Side-chain changes in a nanobody against a cyanobacterial low-complexity protein

The nanobody covers a surface near the N-terminus of its target, a low-complexity protein from Cyanophyceae. A short helix and the neighbouring loops form this surface, mixing nonpolar side chains with acidic and basic ones. The structures and outcomes described here all come from computation, and none has been measured.

Target sequence, possibly one domain of the protein: MNGDMLLELYAKGERDFSFANLRGVNLSEVNLCGAIFTRADLVGANLTRTNLWGAKLNETDLTGATLWRANLVGATLHRAILNGAILIRANISQVDLQEAFLMRTDLRLADLTGANLTGANLTGSDLRYANLRLADMTGANLQLADFTGASLAETNLLQTNLIGESSQRRH

Starting nanobody: QLQLVESGGGLVQAGGSMRLSCAASGTISNLPVGWHRQAPGKQRELVAKIVEGFTGYDDSVKGRFTISRDNTKNTVYLQMNSLKVEDTAVYYCAARRPNDFEYNYWGQGTQVTVSS

Residues are numbered sequentially along each chain, without an antibody numbering scheme. At the start, CDR2 supplies most of the binder's contacts. Its K49 forms a salt bridge with target D16 and hydrogen bonds with S18 and the backbone of both residues. Binder V51 lies against target E14, E52 meets L9 and K12, F54 sits among M1, F17 and A20, and D58 reaches F19 and R39. Elsewhere, framework L46 rests on target F19, and R96 in CDR3 pairs with target E14. Each trial is compared with the baseline, the best design up to that point.

1. Computed against the baseline, D58→Y is negative for binding. In CDR2, D58 rests on target F19 and forms a salt bridge with R39. Tyrosine removes the charge and adds a bulky ring, and the variant cannot be placed reliably on the target. Loss of the ion pair is a plausible cause, and D58 stays.

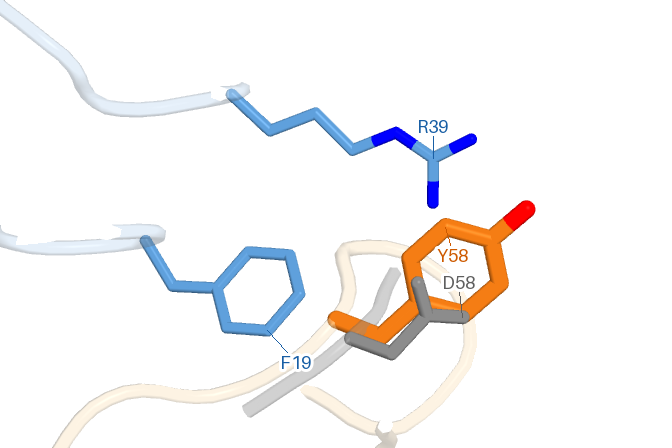
D58→Y beside target F19 and R39, with the old side chain in gray, the new one in orange and target residues in blue. The close-ups each come from a single predicted structure, whose polar contacts are dashed; only those that persist from model to model count as bonds in the text.

2. With F54→K/P98→F applied, binding is predicted to be reduced. F54 in CDR2 fits against the nonpolar target residues M1, F17 and A20, while P98 in CDR3 only grazes G13 and E14. A charged lysine probably suits that nonpolar patch poorly, but the modelled complex is uncertain and the two effects cannot be separated. Neither change is kept.

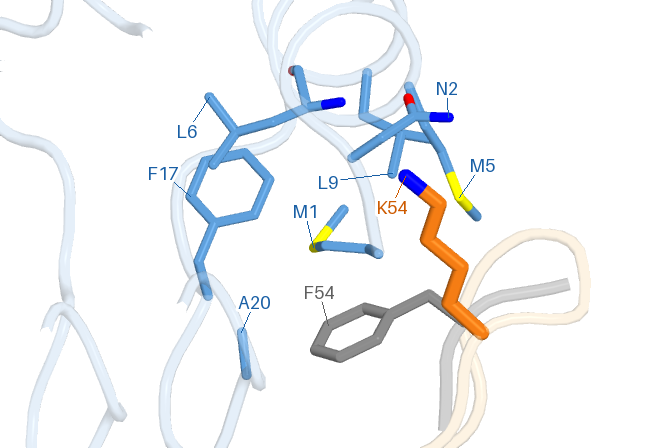
F54→K laid onto the earlier design's pose, with target residues including M1, L9, F17 and A20.

3. Against the target, the F54→A variant is predicted to perform worse than the baseline. Alanine is still nonpolar, but a methyl group cannot span target M1, F17 and A20 as the ring does. No dependable binding arrangement emerges, which suggests that size matters at this position. F54 is retained.

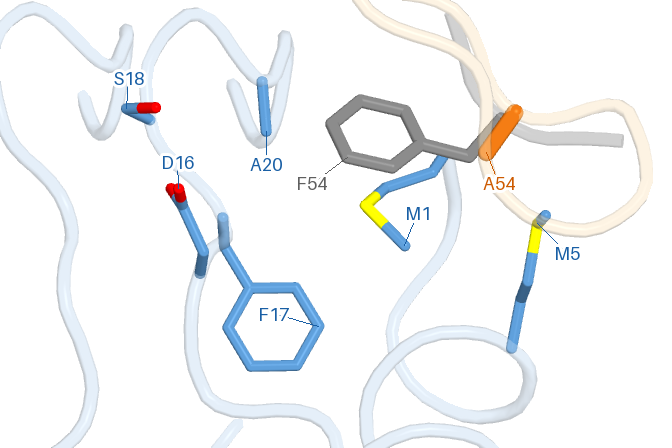
F54→A laid onto the earlier design's pose, near target M1, F17 and A20.

4. P98→L versus the baseline: predicted binding is stronger. Where proline only brushes target G13 and E14, leucine packs against K12 and E14. Both are charged, but their side chains have hydrocarbon stems, and leucine probably gains by reaching this nonpolar surface. L98 enters the baseline.

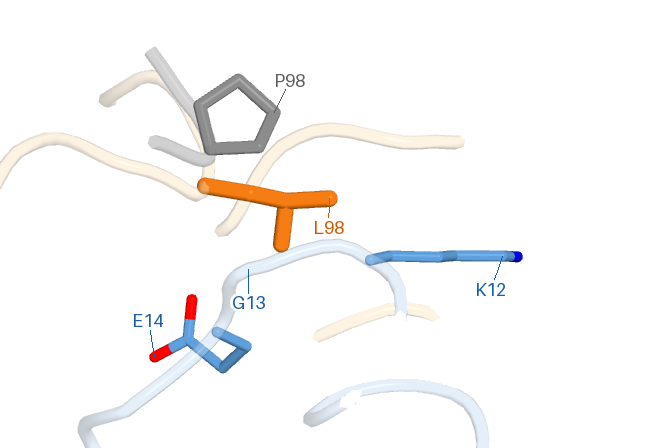
P98→L beside target K12, G13 and E14.

5. R96→E is computed to be strongly negative for binding relative to the baseline. R96 in CDR3 forms a salt bridge with target E14, and the change puts an acid in place of that acid's partner. Attraction presumably turns into repulsion, although the variant has no trustworthy pose to confirm it. R96 stays.

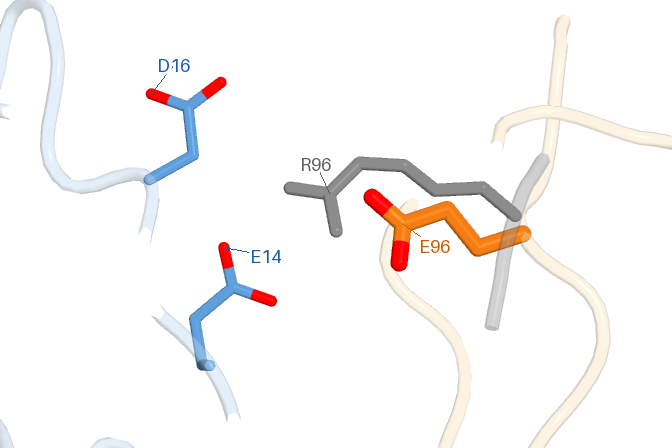
R96→E laid onto the earlier design's pose, with target E14 and D16.

6. With F101→L applied, binding is expected to be enhanced. In the baseline, this CDR3 phenylalanine lies against target R15 and I36, whereas the smaller leucine hardly reaches either. The contacts do not explain why a lighter touch should help. L101 is carried forward alongside L98.

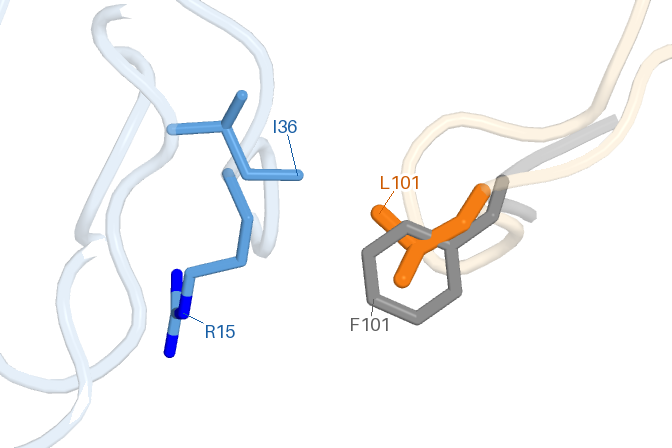
F101→L beside target R15 and I36.

7. The Y57→L variant performs worse than the baseline in the prediction. Tyrosine and leucine at this CDR2 position both make only glancing contact with target F19, so the interface offers no clear reason. The tyrosine may help support its own loop, and it is kept.

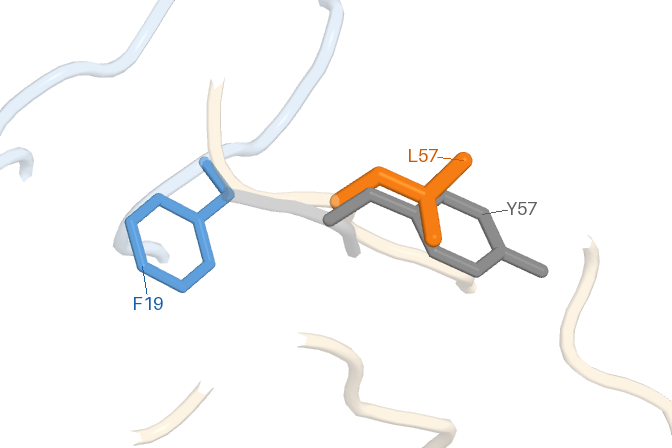
Y57→L near target F19.

8. V51→T versus the baseline: modelled binding is weaker. In the current baseline, V51 of CDR2 packs against target L9. Threonine has nearly the same shape but swaps a methyl for a hydroxyl, and it holds no consistent contact with the target. Neighbouring binder E52 also loses its packing against L9, suggesting that the polar group loosens this stretch from the helix. V51 stays.

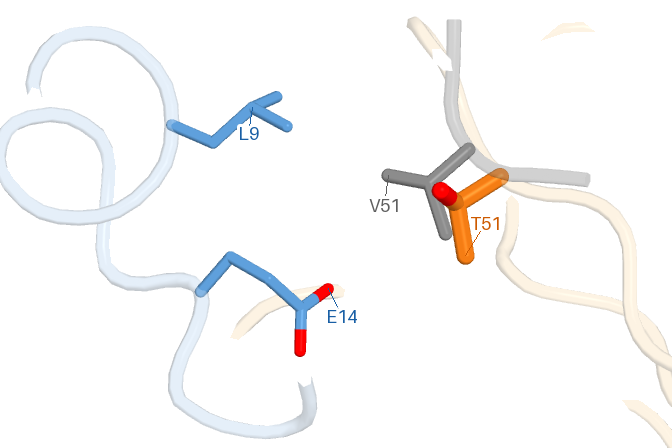
V51→T with target L9 and E14.

9. Computed against the baseline, F54→Q is strongly negative for binding. The binder's ring now contacts target L9 as well as M1, F17 and A20. Glutamine has some reach, but its flexible chain ends in a polar amide that is probably a poor match for these side chains. The variant's position on the target is uncertain, and the change is dropped.

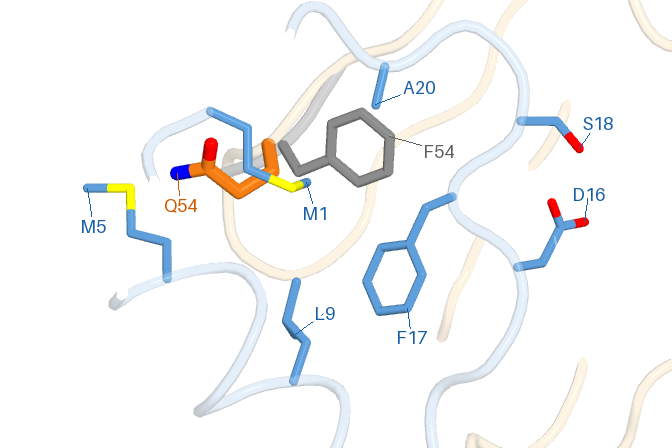
F54→Q among target residues including M1, L9, F17 and A20.

10. With Y57→L/L101→F applied, predicted binding is reduced. Binder position 57 still only skims target F19. The restored F101 finds no stable contact, whereas L101 lightly touches target R15 and I36, and binder K49 loses a hydrogen bond to target S18. The result agrees with trials 6 and 7, which separately favor L101 and Y57, and both remain.

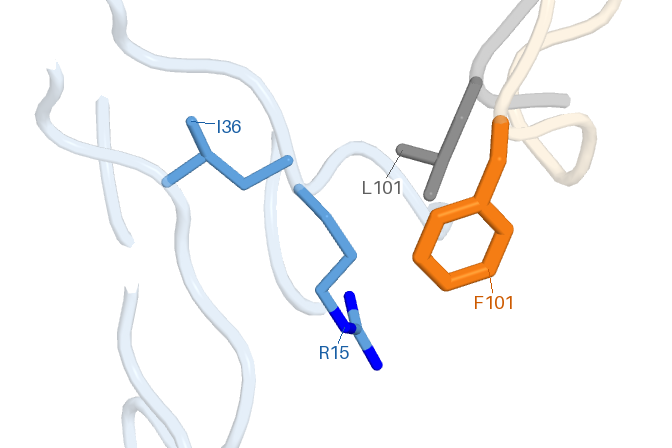
L101→F with target R15 and I36.

11. Against the target, the F54→T variant is predicted to perform far worse than the baseline. Threonine is both short and polar, so it probably can neither cover target M1, L9, F17 and A20 nor match their chemistry. The model yields no reliable complex, and F54 is kept.

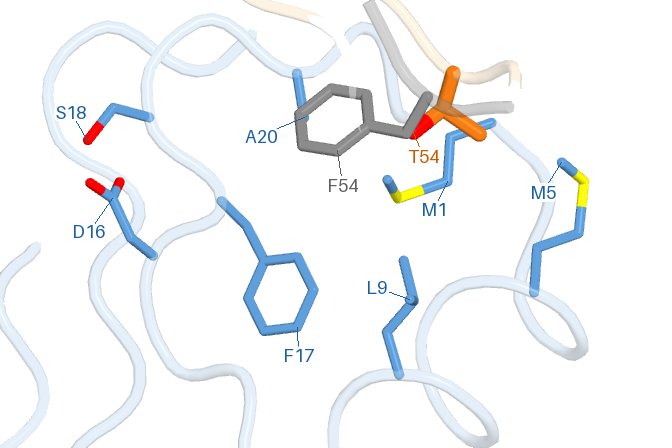
F54→T with the target patch that includes M1, L9, F17 and A20.

12. D58→L versus the baseline: expected binding is weaker. Leucine preserves the packing against target F19 but cannot form the salt bridge with R39. Since tyrosine also removes the charge and also ranks lower, the likely lesson is that packing alone does not replace the ion pair. D58 stays.

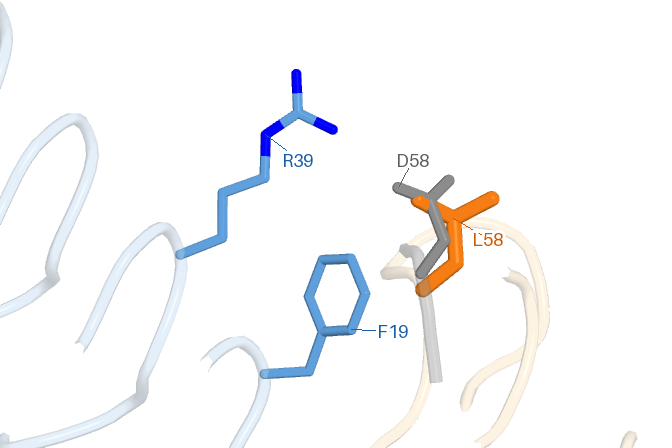
D58→L beside target F19 and R39.

13. P32→A/N99→T is computed to be strongly positive for binding relative to the baseline. In CDR1, alanine grazes target E14 just as proline does. In CDR3, threonine keeps asparagine's faint contact with target G13 and adds another with K12. Such small differences do not account for so large a gain. Altered loop shape or flexibility is possible, but neither change is tested alone, so the credit belongs to the pair. Both enter the baseline.

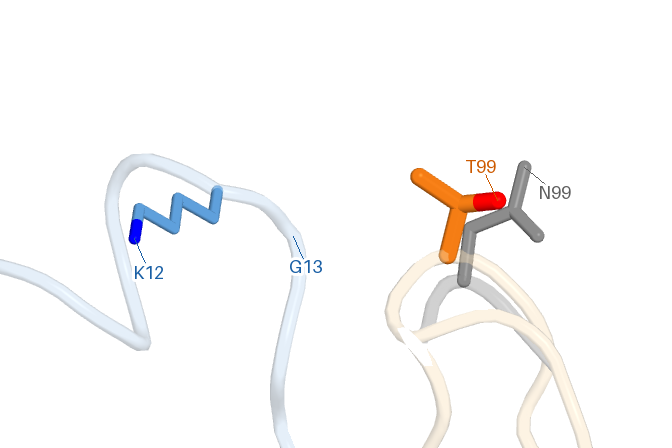
N99→T beside target K12 and G13.

14. With G56→Y applied, binding is predicted to be greatly reduced. Glycine in CDR2 scarcely meets target F19, and tyrosine packs against it. However, binder K49 loses its hydrogen bonds to target S18, including the one to the backbone. The added bulk appears to gain nonpolar contact at the expense of more valuable polar bonds, and G56 stays.

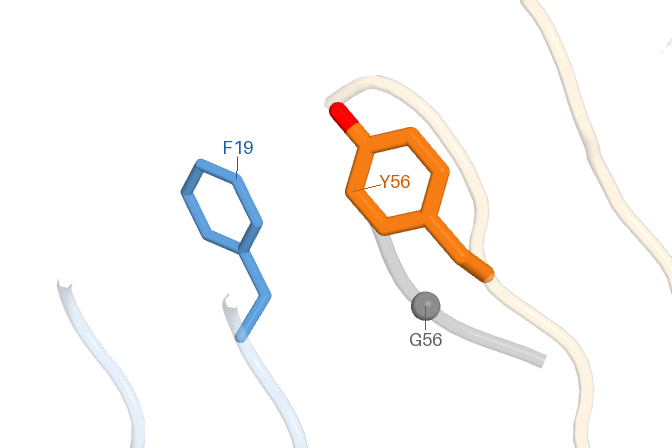
G56→Y beside target F19.

15. The G56→M variant performs far worse than the baseline in the prediction. Methionine lies against target F19 and A20, yet the same hydrogen bonds between binder K49 and target S18 disappear. A flexible chain and a rigid ring thus have the same effect, which suggests that there is little room here for a large side chain. Glycine is retained.

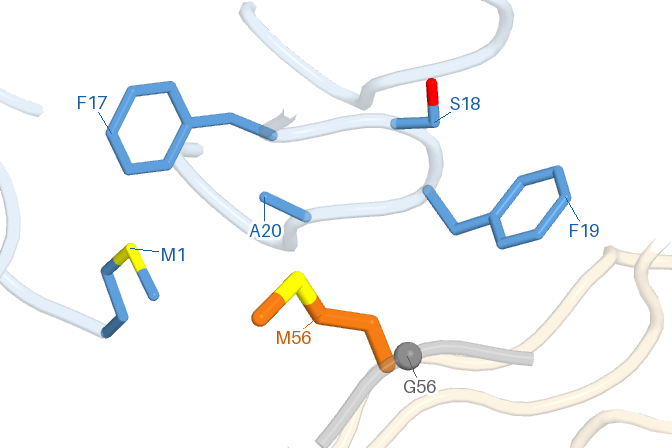
G56→M with target residues including S18, F19 and A20.

16. L98→P versus the baseline: predicted binding is much weaker. Restoring proline trades leucine's packing against target K12 and E14 for marginal contact with G13 and E14. CDR2 responds too, as V51 loses its packing against target L9 and F54 gains contact with target M5. The reversal supports trial 4 and suggests that L98, which is kept, helps set how the binder sits.

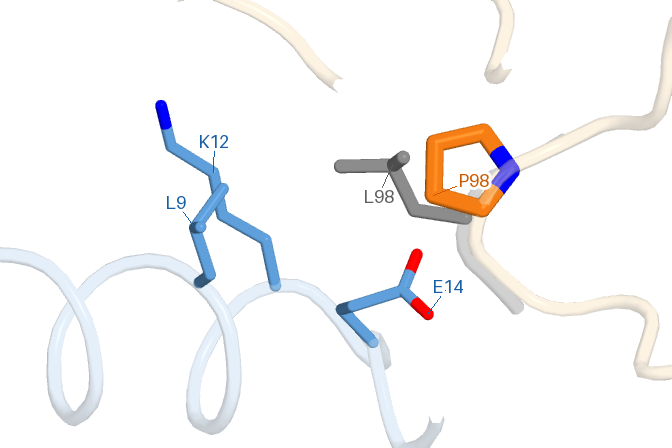
L98→P with target L9, K12 and E14.

17. Computed against the baseline, E52→R/G56→F is strongly negative for binding. E52 in CDR2 rests on target L9 and pairs with K12, though it also lies near the like-charged E8. Arginine could suit E8 but would repel K12, while phenylalanine adds bulk where glycine just reaches target F19. The variant has no dependable pose. Given trials 14 and 15, G56→F might explain the loss by itself, so the effect of E52→R remains unknown. Neither is kept.

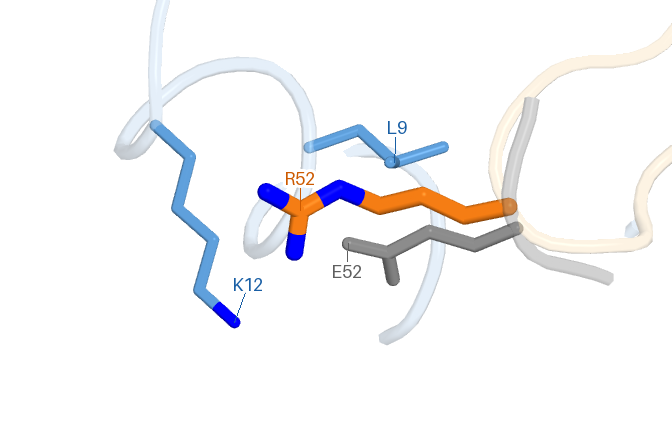
E52→R beside target L9 and K12.

18. With F54→Y applied, binding is expected to be reduced. Tyrosine keeps the aromatic ring and still packs against target M1, L9 and A20, but no longer against F17. Its hydroxyl probably fits this nonpolar patch poorly and shifts the ring. F54 stays.

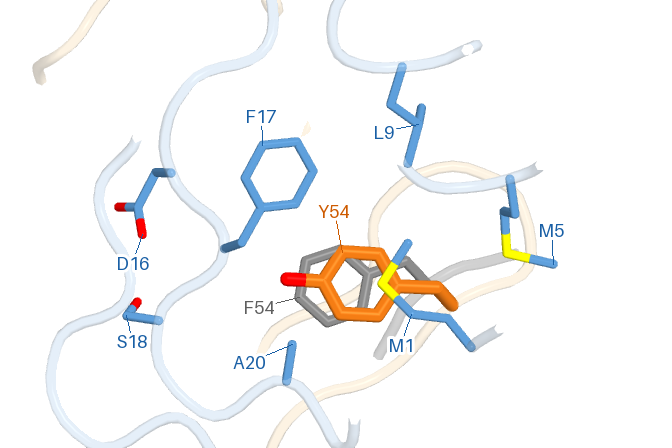
F54→Y among target residues including M1, L9, F17 and A20.

The best design overall is the baseline established in trial 13. It carries P32→A/P98→L/N99→T/F101→L, is predicted to bind far better than the start, and has a confidently modelled interface.

Final nanobody: QLQLVESGGGLVQAGGSMRLSCAASGTISNLAVGWHRQAPGKQRELVAKIVEGFTGYDDSVKGRFTISRDNTKNTVYLQMNSLKVEDTAVYYCAARRLTDLEYNYWGQGTQVTVSS

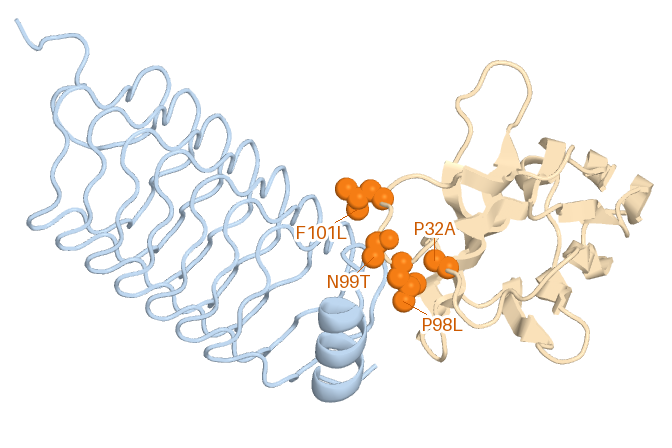
The whole final complex, with the target in pale blue, the binder in pale orange and the side chains that differ from the start as orange spheres.

Against this target, the predictions favor a nonpolar anchor accompanied by matched charges. Binder position 54 is best served by phenylalanine, which covers target M1, L9, F17 and A20. Valine at 51 adds packing against target L9, and leucine at 98 lies against K12 and E14. An acid at binder position 58 suits target R39, and a base at 96 suits E14. Binder K49 bonds to target D16 and S18, E52 pairs with K12, and L46 rests on F19, although none of these three is varied alone.

At the edge of the interface, the predictions prefer the binder's Y57, L101 and the A32/T99 pair, for reasons the contacts leave open. They argue against small or polar replacements at 54, even tyrosine, and against threonine at 51 or proline at 98. They also disfavor removing the charge at 58, reversing it at 96, or replacing glycine at 56 with a large side chain, where extra packing comes with the loss of hydrogen bonds to target S18.